Client: The target is a DUF91 domain-containing protein from Campylobacter: MNRLLKIDKLIKQRTDKIITCSELNKELVFECNGILFTLIKVDDKTNILLNNQDIRCDYIITSNNTNEIALFIELKGSDISHAFRQIQTMKDRFSKEYLKVYGAIIYSGSPFRTIIQNSIQKAKKSGFKNVFVNRSSLVLKYIKNEIKK

The starting binder is a nanobody, numbered sequentially: QVQLQESGGGLVQAGGSLRLSCAASGRTFRDYMMGWFRQAPGKEREFVATVTRIGSYAVYADFVKGRFTLSRDNAKNMVYLQMNSLKPEDTAVYYCGANSDLTGYFRAEDYDYWGQGTQVTVSS

Predicted complex (target, then binder):
Amino acid sequence: MNRLLKIDKLIKQRTDKIITCSELNKELVFECNGILFTLIKVDDKTNILLNNQDIRCDYIITSNNTNEIALFIELKGSDISHAFRQIQTMKDRFSKEYLKVYGAIIYSGSPFRTIIQNSIQKAKKSGFKNVFVNRSSLVLKYIKNEIKK
Amino acid sequence: QVQLQESGGGLVQAGGSLRLSCAASGRTFRDYMMGWFRQAPGKEREFVATVTRIGSYAVYADFVKGRFTLSRDNAKNMVYLQMNSLKPEDTAVYYCGANSDLTGYFRAEDYDYWGQGTQVTVSS
């Protein structure tokens, strides 16, 4: 079992149906497609895996009973560049435990498309399988051992 | 704490339509997934549909098959169930439920608060 699943107080949801997480007017929905996944909220100063000063993302979805998939999720910020740094920092800290690492960023502003595209390419070169970026809401699916739109 | 009040039920002929409303009182309405269940005489409450807290995604029971549409208006604290192509087997008391539990949403026990119900009767 990976380190993230050992801290029960961080776990918000464990299901094989759908996982939802939201902040303000932004929402991510993840269709588990019959596979057990766990939603972890990353924002508590009692989180023993992180220091209070560490840059962090909002949520993590990870596969149960396997070290196969982690999805690092950022909802709160409107600064796209900072959001990419948030998920990158989480990946660098935890990715040794996962075969496939993904990112998701849900934003509310109007960043330039070229900034988003360049940042996605940079993240893929650093080891993300994919990073999904969408305004206001995002639906992702677990299909054939991968996370897809 | 949230209080829920359903409305919009009534008698309708098969093939007809009804729009159910659920009014919520309280400033925490946005914290709940909002669902509809129904109960026919002698049966347990049956899941119909639920909508996420923001309203961006809805889940429907298989028996609705695109006949029902669930939406919410967080500015007005309202949930709406548009029911089209109604059949006699849709006859039931319809209940609005509020769910703060992240571990499930298909079962009646996943919902913390309920309205009093509104009767829908579909005649053949």

Consultant: Every structure and binding effect here comes from computer prediction, not from laboratory measurement.

Client: Does the S56V design show enhanced affinity over the starting binder?

Consultant: No, predicted affinity is comparable, and the parent stays. Ser56 in CDR2 hydrogen-bonds to target Glu27. Valine's side chain cannot, and the design has no reliable pose to explain why that costs so little.

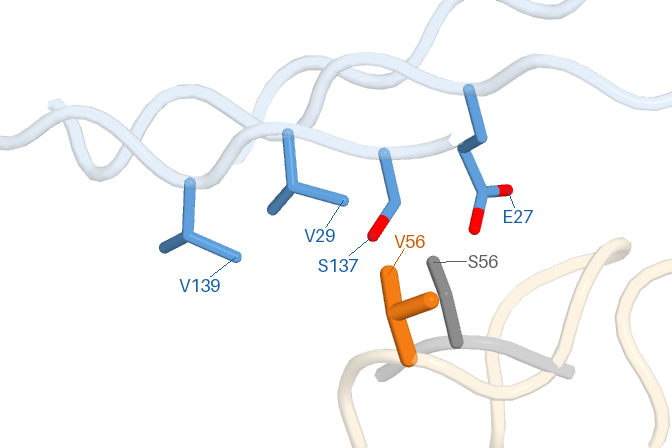
S56V near target Glu27, Val29, Ser137 and Val139, with the old side chain gray, the new one orange and the target blue. In every panel, a dashed line is a polar contact in that particular model; a bond that most other predictions lack is treated as absent in the text.

Client: What is the expected affinity change for T52R?

Consultant: A decrease. Thr52 in CDR2 rests against target Glu27 and hydrogen-bonds to it. Arginine could pair with that acid but may be too long for the space; its placement is uncertain.

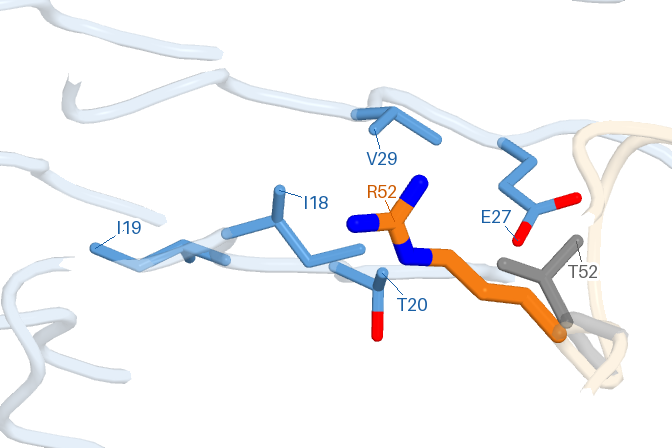
T52R laid onto the parent's pose, near target Thr20, Glu27 and Val29.

Client: If you tried M33L with S56N, what would you anticipate for binding?

Consultant: A predicted decline. Met33 in CDR1 only grazes target Thr20, while Ser56 bonds to target Glu27. Neither replacement is placed reliably, and their effects cannot be separated.

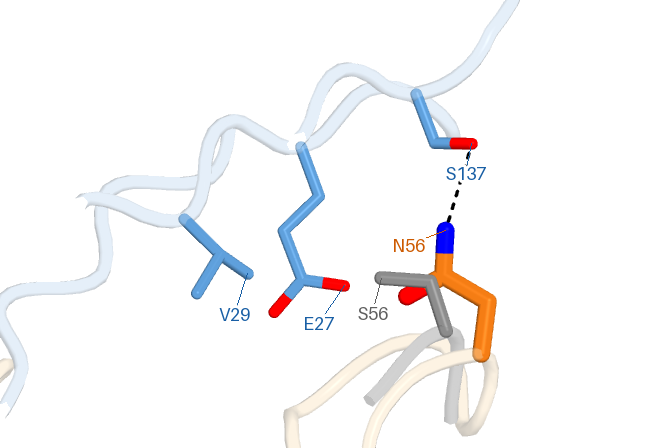
S56N near target Glu27, Val29 and Ser137.

Client: Does L102D enhance affinity over the parent?

Consultant: Yes, predicted affinity is enhanced, and this becomes the parent. Leu102 in CDR3 offers just a backbone hydrogen bond to target Gln13. Asp102 instead pairs backbone to backbone with target Thr20, lies against Leu39 and forms a salt bridge with Lys41. Binder Arg53 also gains a bond to Thr20, and binder Thr103 settles against target Gln13 and Thr15, though Thr52 and Tyr57 lose some packing. A short polar residue seems to seat the loop better along the target strand.

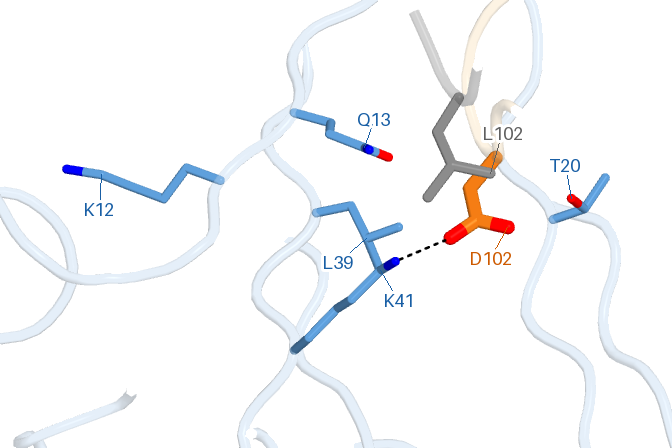
L102D near target Gln13, Thr20, Leu39 and Lys41.

Client: What affinity change is expected for Y105R?

Consultant: A decrease. Tyr105 in CDR3 lies against target Lys17 and Ile18. Arginine gives up the ring and could bring positive charge near that lysine, though no dependable pose confirms this.

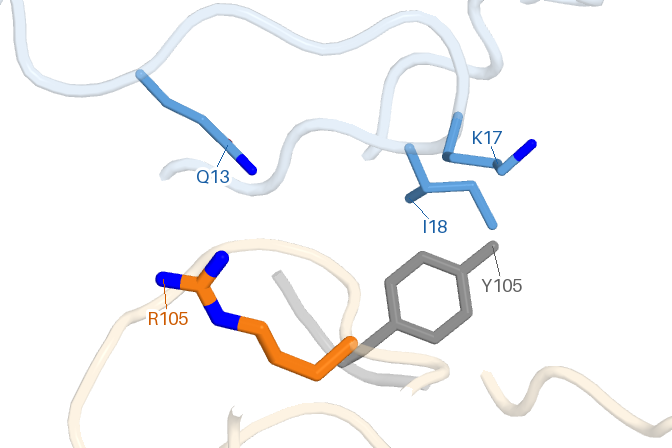
Y105R near target Gln13, Lys17 and Ile18.

Client: What would you anticipate from R30G with Y105D?

Consultant: A decline in predicted binding, with an uncertain pose. Arg30 in CDR1 only brushes target Leu24, and its share is unknown. Designs with either charge at binder position 105 fall behind, suggesting that the ring's fit against target Lys17 and Ile18 matters more than charge.

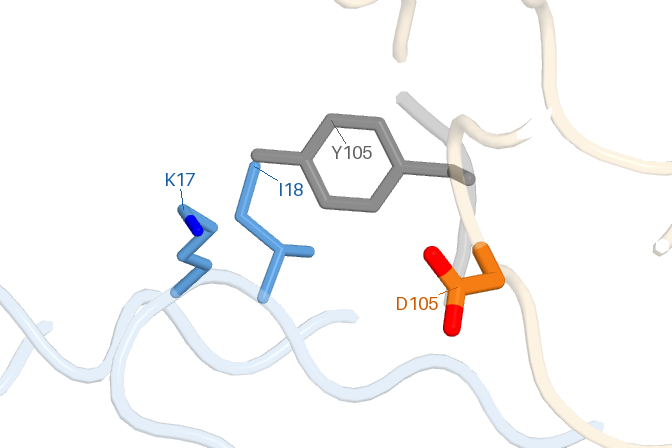
Y105D near target Lys17 and Ile18.

Client: Does Y57F with Y105R show enhanced affinity?

Consultant: No, predicted affinity is greatly diminished. Tyr57 in CDR2 packs against target Val29, Glu31 and Val139 and hydrogen-bonds to Glu31. Phenylalanine keeps the ring but lacks the hydroxyl. The pose is unresolved, but the drop exceeds that of Y105R alone, so the hydroxyl probably matters.

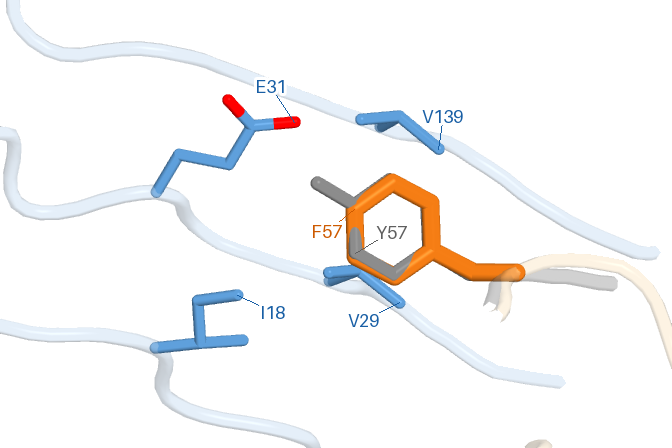
Y57F near target Ile18, Val29, Glu31 and Val139.

Client: What is the expected affinity change for Y57D?

Consultant: A large decrease. Aspartate cannot cover the target's valines as the ring does, and it may repel target Glu31. That is inference, since no trustworthy pose emerges.

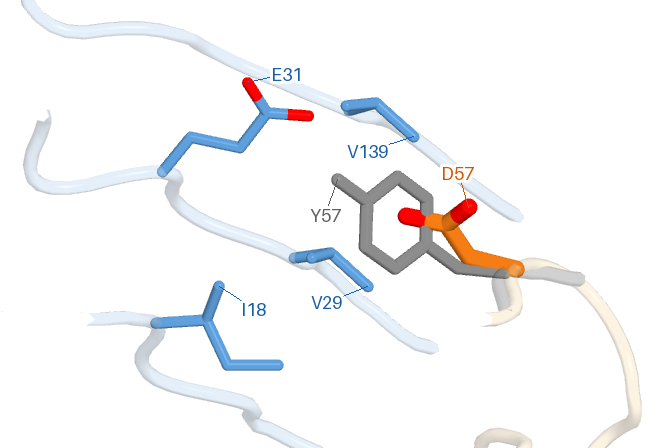
Y57D laid onto the parent's pose, near target Ile18, Val29, Glu31 and Val139.

Client: If you tried T103L, what would you anticipate?

Consultant: A predicted decline. Thr103 in CDR3 nestles against target Gln13, Thr15 and Leu39, whereas leucine meets Lys12. Binder Asp102 loses its backbone pairing with target Thr20, and binder Arg53 moves its bond from Thr20 to target Ser22. Binder Tyr57 and Tyr105 gain contacts with target Ile18, but the larger side chain appears to push the loop out of place.

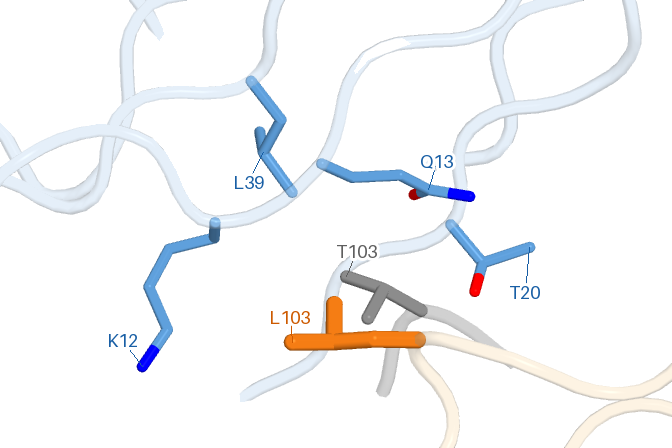
T103L near target Lys12, Gln13, Thr20 and Leu39, with the old binder laid onto the new pose.

Client: Does I54Y with T103L improve on the parent's affinity?

Consultant: No, it is predicted to be sharply diminished. Ile54 in CDR2 fits against target Asn25, Lys26 and Glu27, and its backbone bonds to Glu27. The pair fares worse than T103L alone, so tyrosine may be too bulky here, though the pose is uncertain.

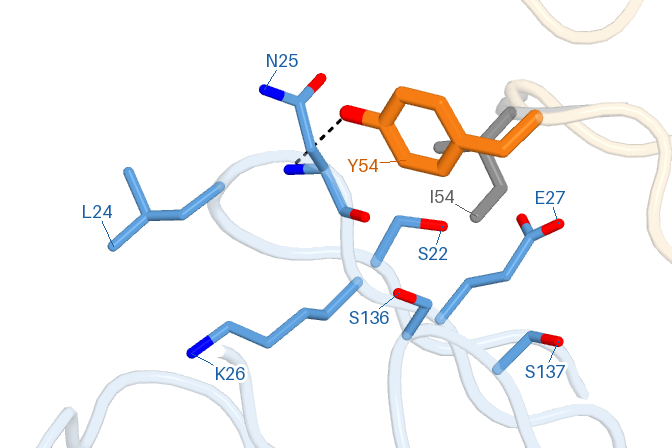
I54Y near target Asn25, Lys26, Glu27 and Ser136.

Client: What affinity change is expected for S56Y with D101S?

Consultant: A decrease. In this parent, Ser56 bonds to target Glu27 through both backbone and side chain, while Asp101 in CDR3 just skims target Gln13. A ring could crowd Glu27, but this design has no firm pose and isolates neither swap.

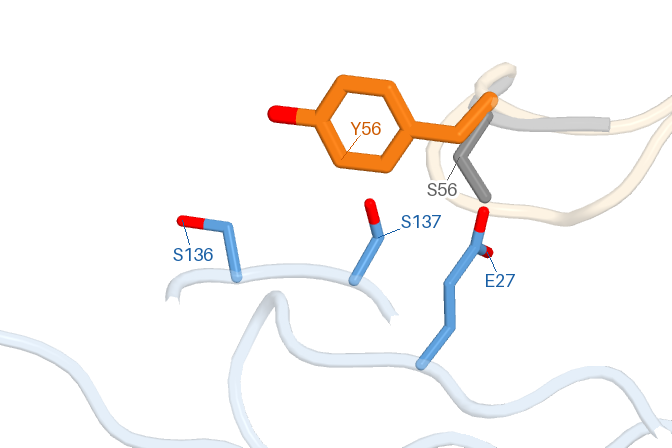
S56Y near target Glu27, Ser136 and Ser137.

Client: What would you anticipate from S56R with D101Y?

Consultant: A decline in modelled binding. Arg56 loses serine's hydrogen bonds and only brushes target Glu27, Ser136 and Ser137, forming no salt bridge. Tyr101 scarcely reaches target Thr20. Binder Thr103 gains contacts with target Gln13 and Ile19, apparently too little to compensate. Either swap could be responsible.

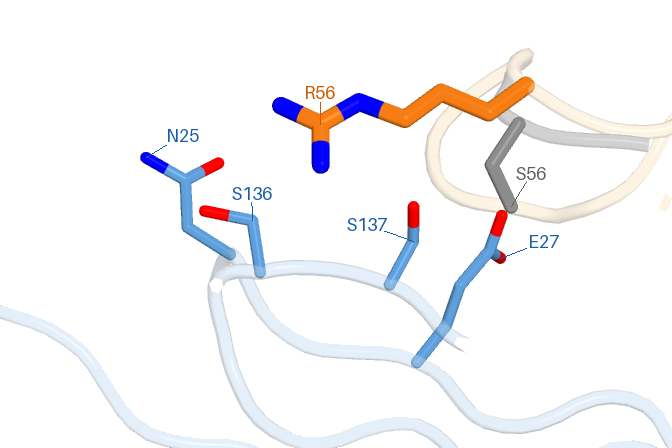
S56R near target Glu27, Ser136 and Ser137.

Client: Does D102N with G104R show enhanced affinity?

Consultant: Yes, predicted affinity is greatly enhanced, making this the parent. Asn102 keeps the backbone pairing with target Thr20 and the packing against Leu39. It adds a bond to Thr20's backbone, plausibly because an amide can donate where aspartate cannot, and the salt bridge to target Lys41 becomes a hydrogen bond. Binder Tyr57 regains target Ile18, and binder Thr103 reaches target Ile19. Position 104 in CDR3 has no lasting contact as glycine or arginine, but it might shape the loop, so the credit belongs to the pair.

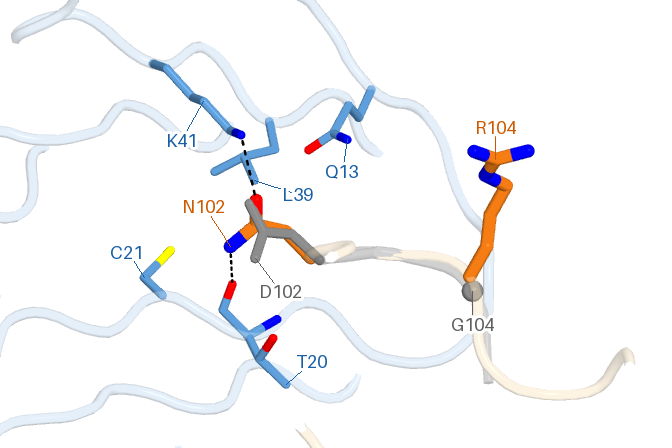
D102N and G104R near target Gln13, Thr20, Leu39 and Lys41.

Client: What is the expected affinity change for N102F?

Consultant: A large decrease. Phe102 keeps a backbone bond to target Thr20 and leans on Cys21, but loses the backbone pairing and the contacts with Leu39 and Lys41. Binder Arg53 leaves Thr20 for target Ser22 and Leu24, and binder Thr103 comes off target Thr15 and Ile19. As with the original leucine, a bulky nonpolar residue seems to seat this loop poorly.

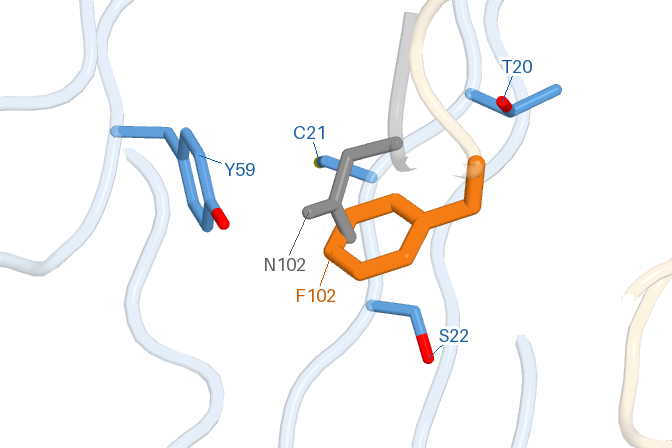
N102F near target Thr20, Cys21 and Ser22, with the old binder laid onto the new pose.

Client: If you tried R53M with Y57R, what would you anticipate?

Consultant: A steep predicted decline. In CDR2, Met53 still touches target Ser22 and gains a backbone bond to Glu27, but lacks arginine's bond to Thr20. Arg57 forms a salt bridge with target Glu31 and keeps both valine contacts, yet loses Ile18. The pose shifts: binder Asp62 pairs with target Lys17, while binder Asn102 loses Leu39 and its backbone pairing with Thr20. The new salt bridges seem not to repay those losses, though neither swap is isolated.

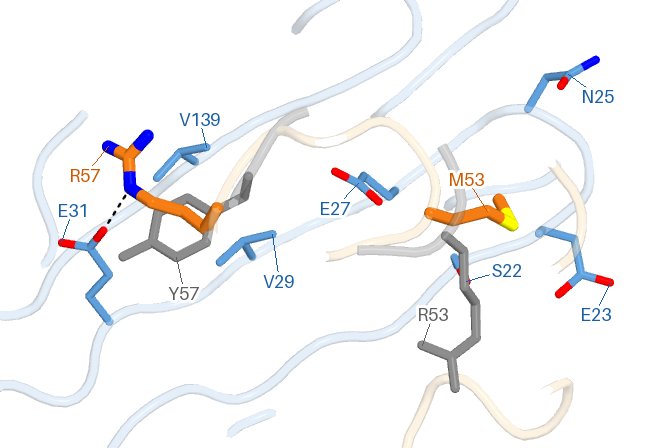
Y57R and R53M near target Ser22, Glu27, Val29, Glu31 and Val139.

Client: Does D101S alone enhance affinity?

Consultant: Yes, predicted affinity is enhanced, and the swap is kept. Asp101 grazes target Gln13 and Thr20, and serine grazes only Thr20, so direct contacts explain little. The loop may settle differently: binder Tyr105 gains a backbone bond to target Asp16, and binder Arg104 packs against target Arg14 despite their like charges. This also points to S56Y as the liability in the earlier pair, although the parent differs.

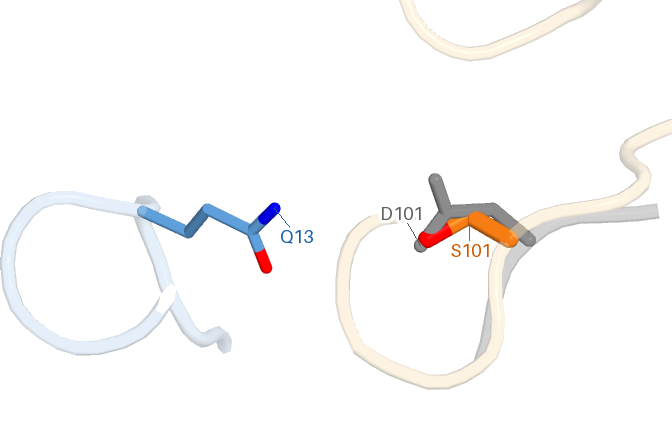
D101S near target Gln13.

Client: What affinity change is expected for F106N?

Consultant: An increase, so this swap is kept too. Phe106 in CDR3 makes a backbone bond to target Asp16, whereas asparagine only brushes target Lys17. Binder Thr52 regains its packing against target Glu27, but the contacts do not clearly explain the gain.

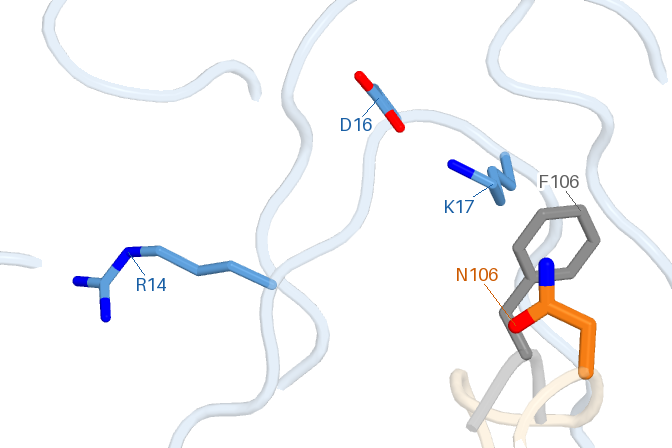
F106N near target Arg14, Asp16 and Lys17.

Client: Which design is best overall?

Consultant: That last one, carrying D101S, L102N, G104R and F106N relative to the start. It has a confidently modelled interface and far better predicted binding: QVQLQESGGGLVQAGGSLRLSCAASGRTFRDYMMGWFRQAPGKEREFVATVTRIGSYAVYADFVKGRFTLSRDNAKNMVYLQMNSLKPEDTAVYYCGANSSNTRYNRAEDYDYWGQGTQVTVSS

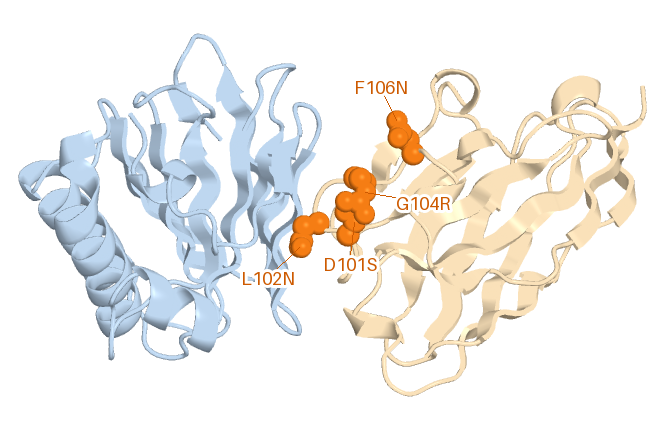
The final complex, with the target pale blue, the binder pale orange and side chains that differ from the start as orange spheres.

Client: What does this target want from a binder?

Consultant: The predictions favor keeping CDR2 as it starts. Compact Thr52, Ile54 and Ser56 gather around target Glu27, with valine tolerated at 56, and Arg53 hydrogen-bonds to target Thr20. Tyr57 supplies a ring for target Ile18, Val29 and Val139 and a hydroxyl for Glu31.

In CDR3, they favor a short polar residue at 102, with asparagine in the best design, pairing with target Thr20's backbone. Small Thr103 fits target Gln13 and Thr15, and aromatic Tyr105 covers target Lys17 and Ile18. Serine at 101 and asparagine at 106 help with little direct contact, while Arg104's own contribution is unknown.

They disfavor bulky nonpolar residues at 102 and 103, long or large replacements around target Glu27, and charged residues in place of Tyr57 or Tyr105, even where an opposite charge lies nearby.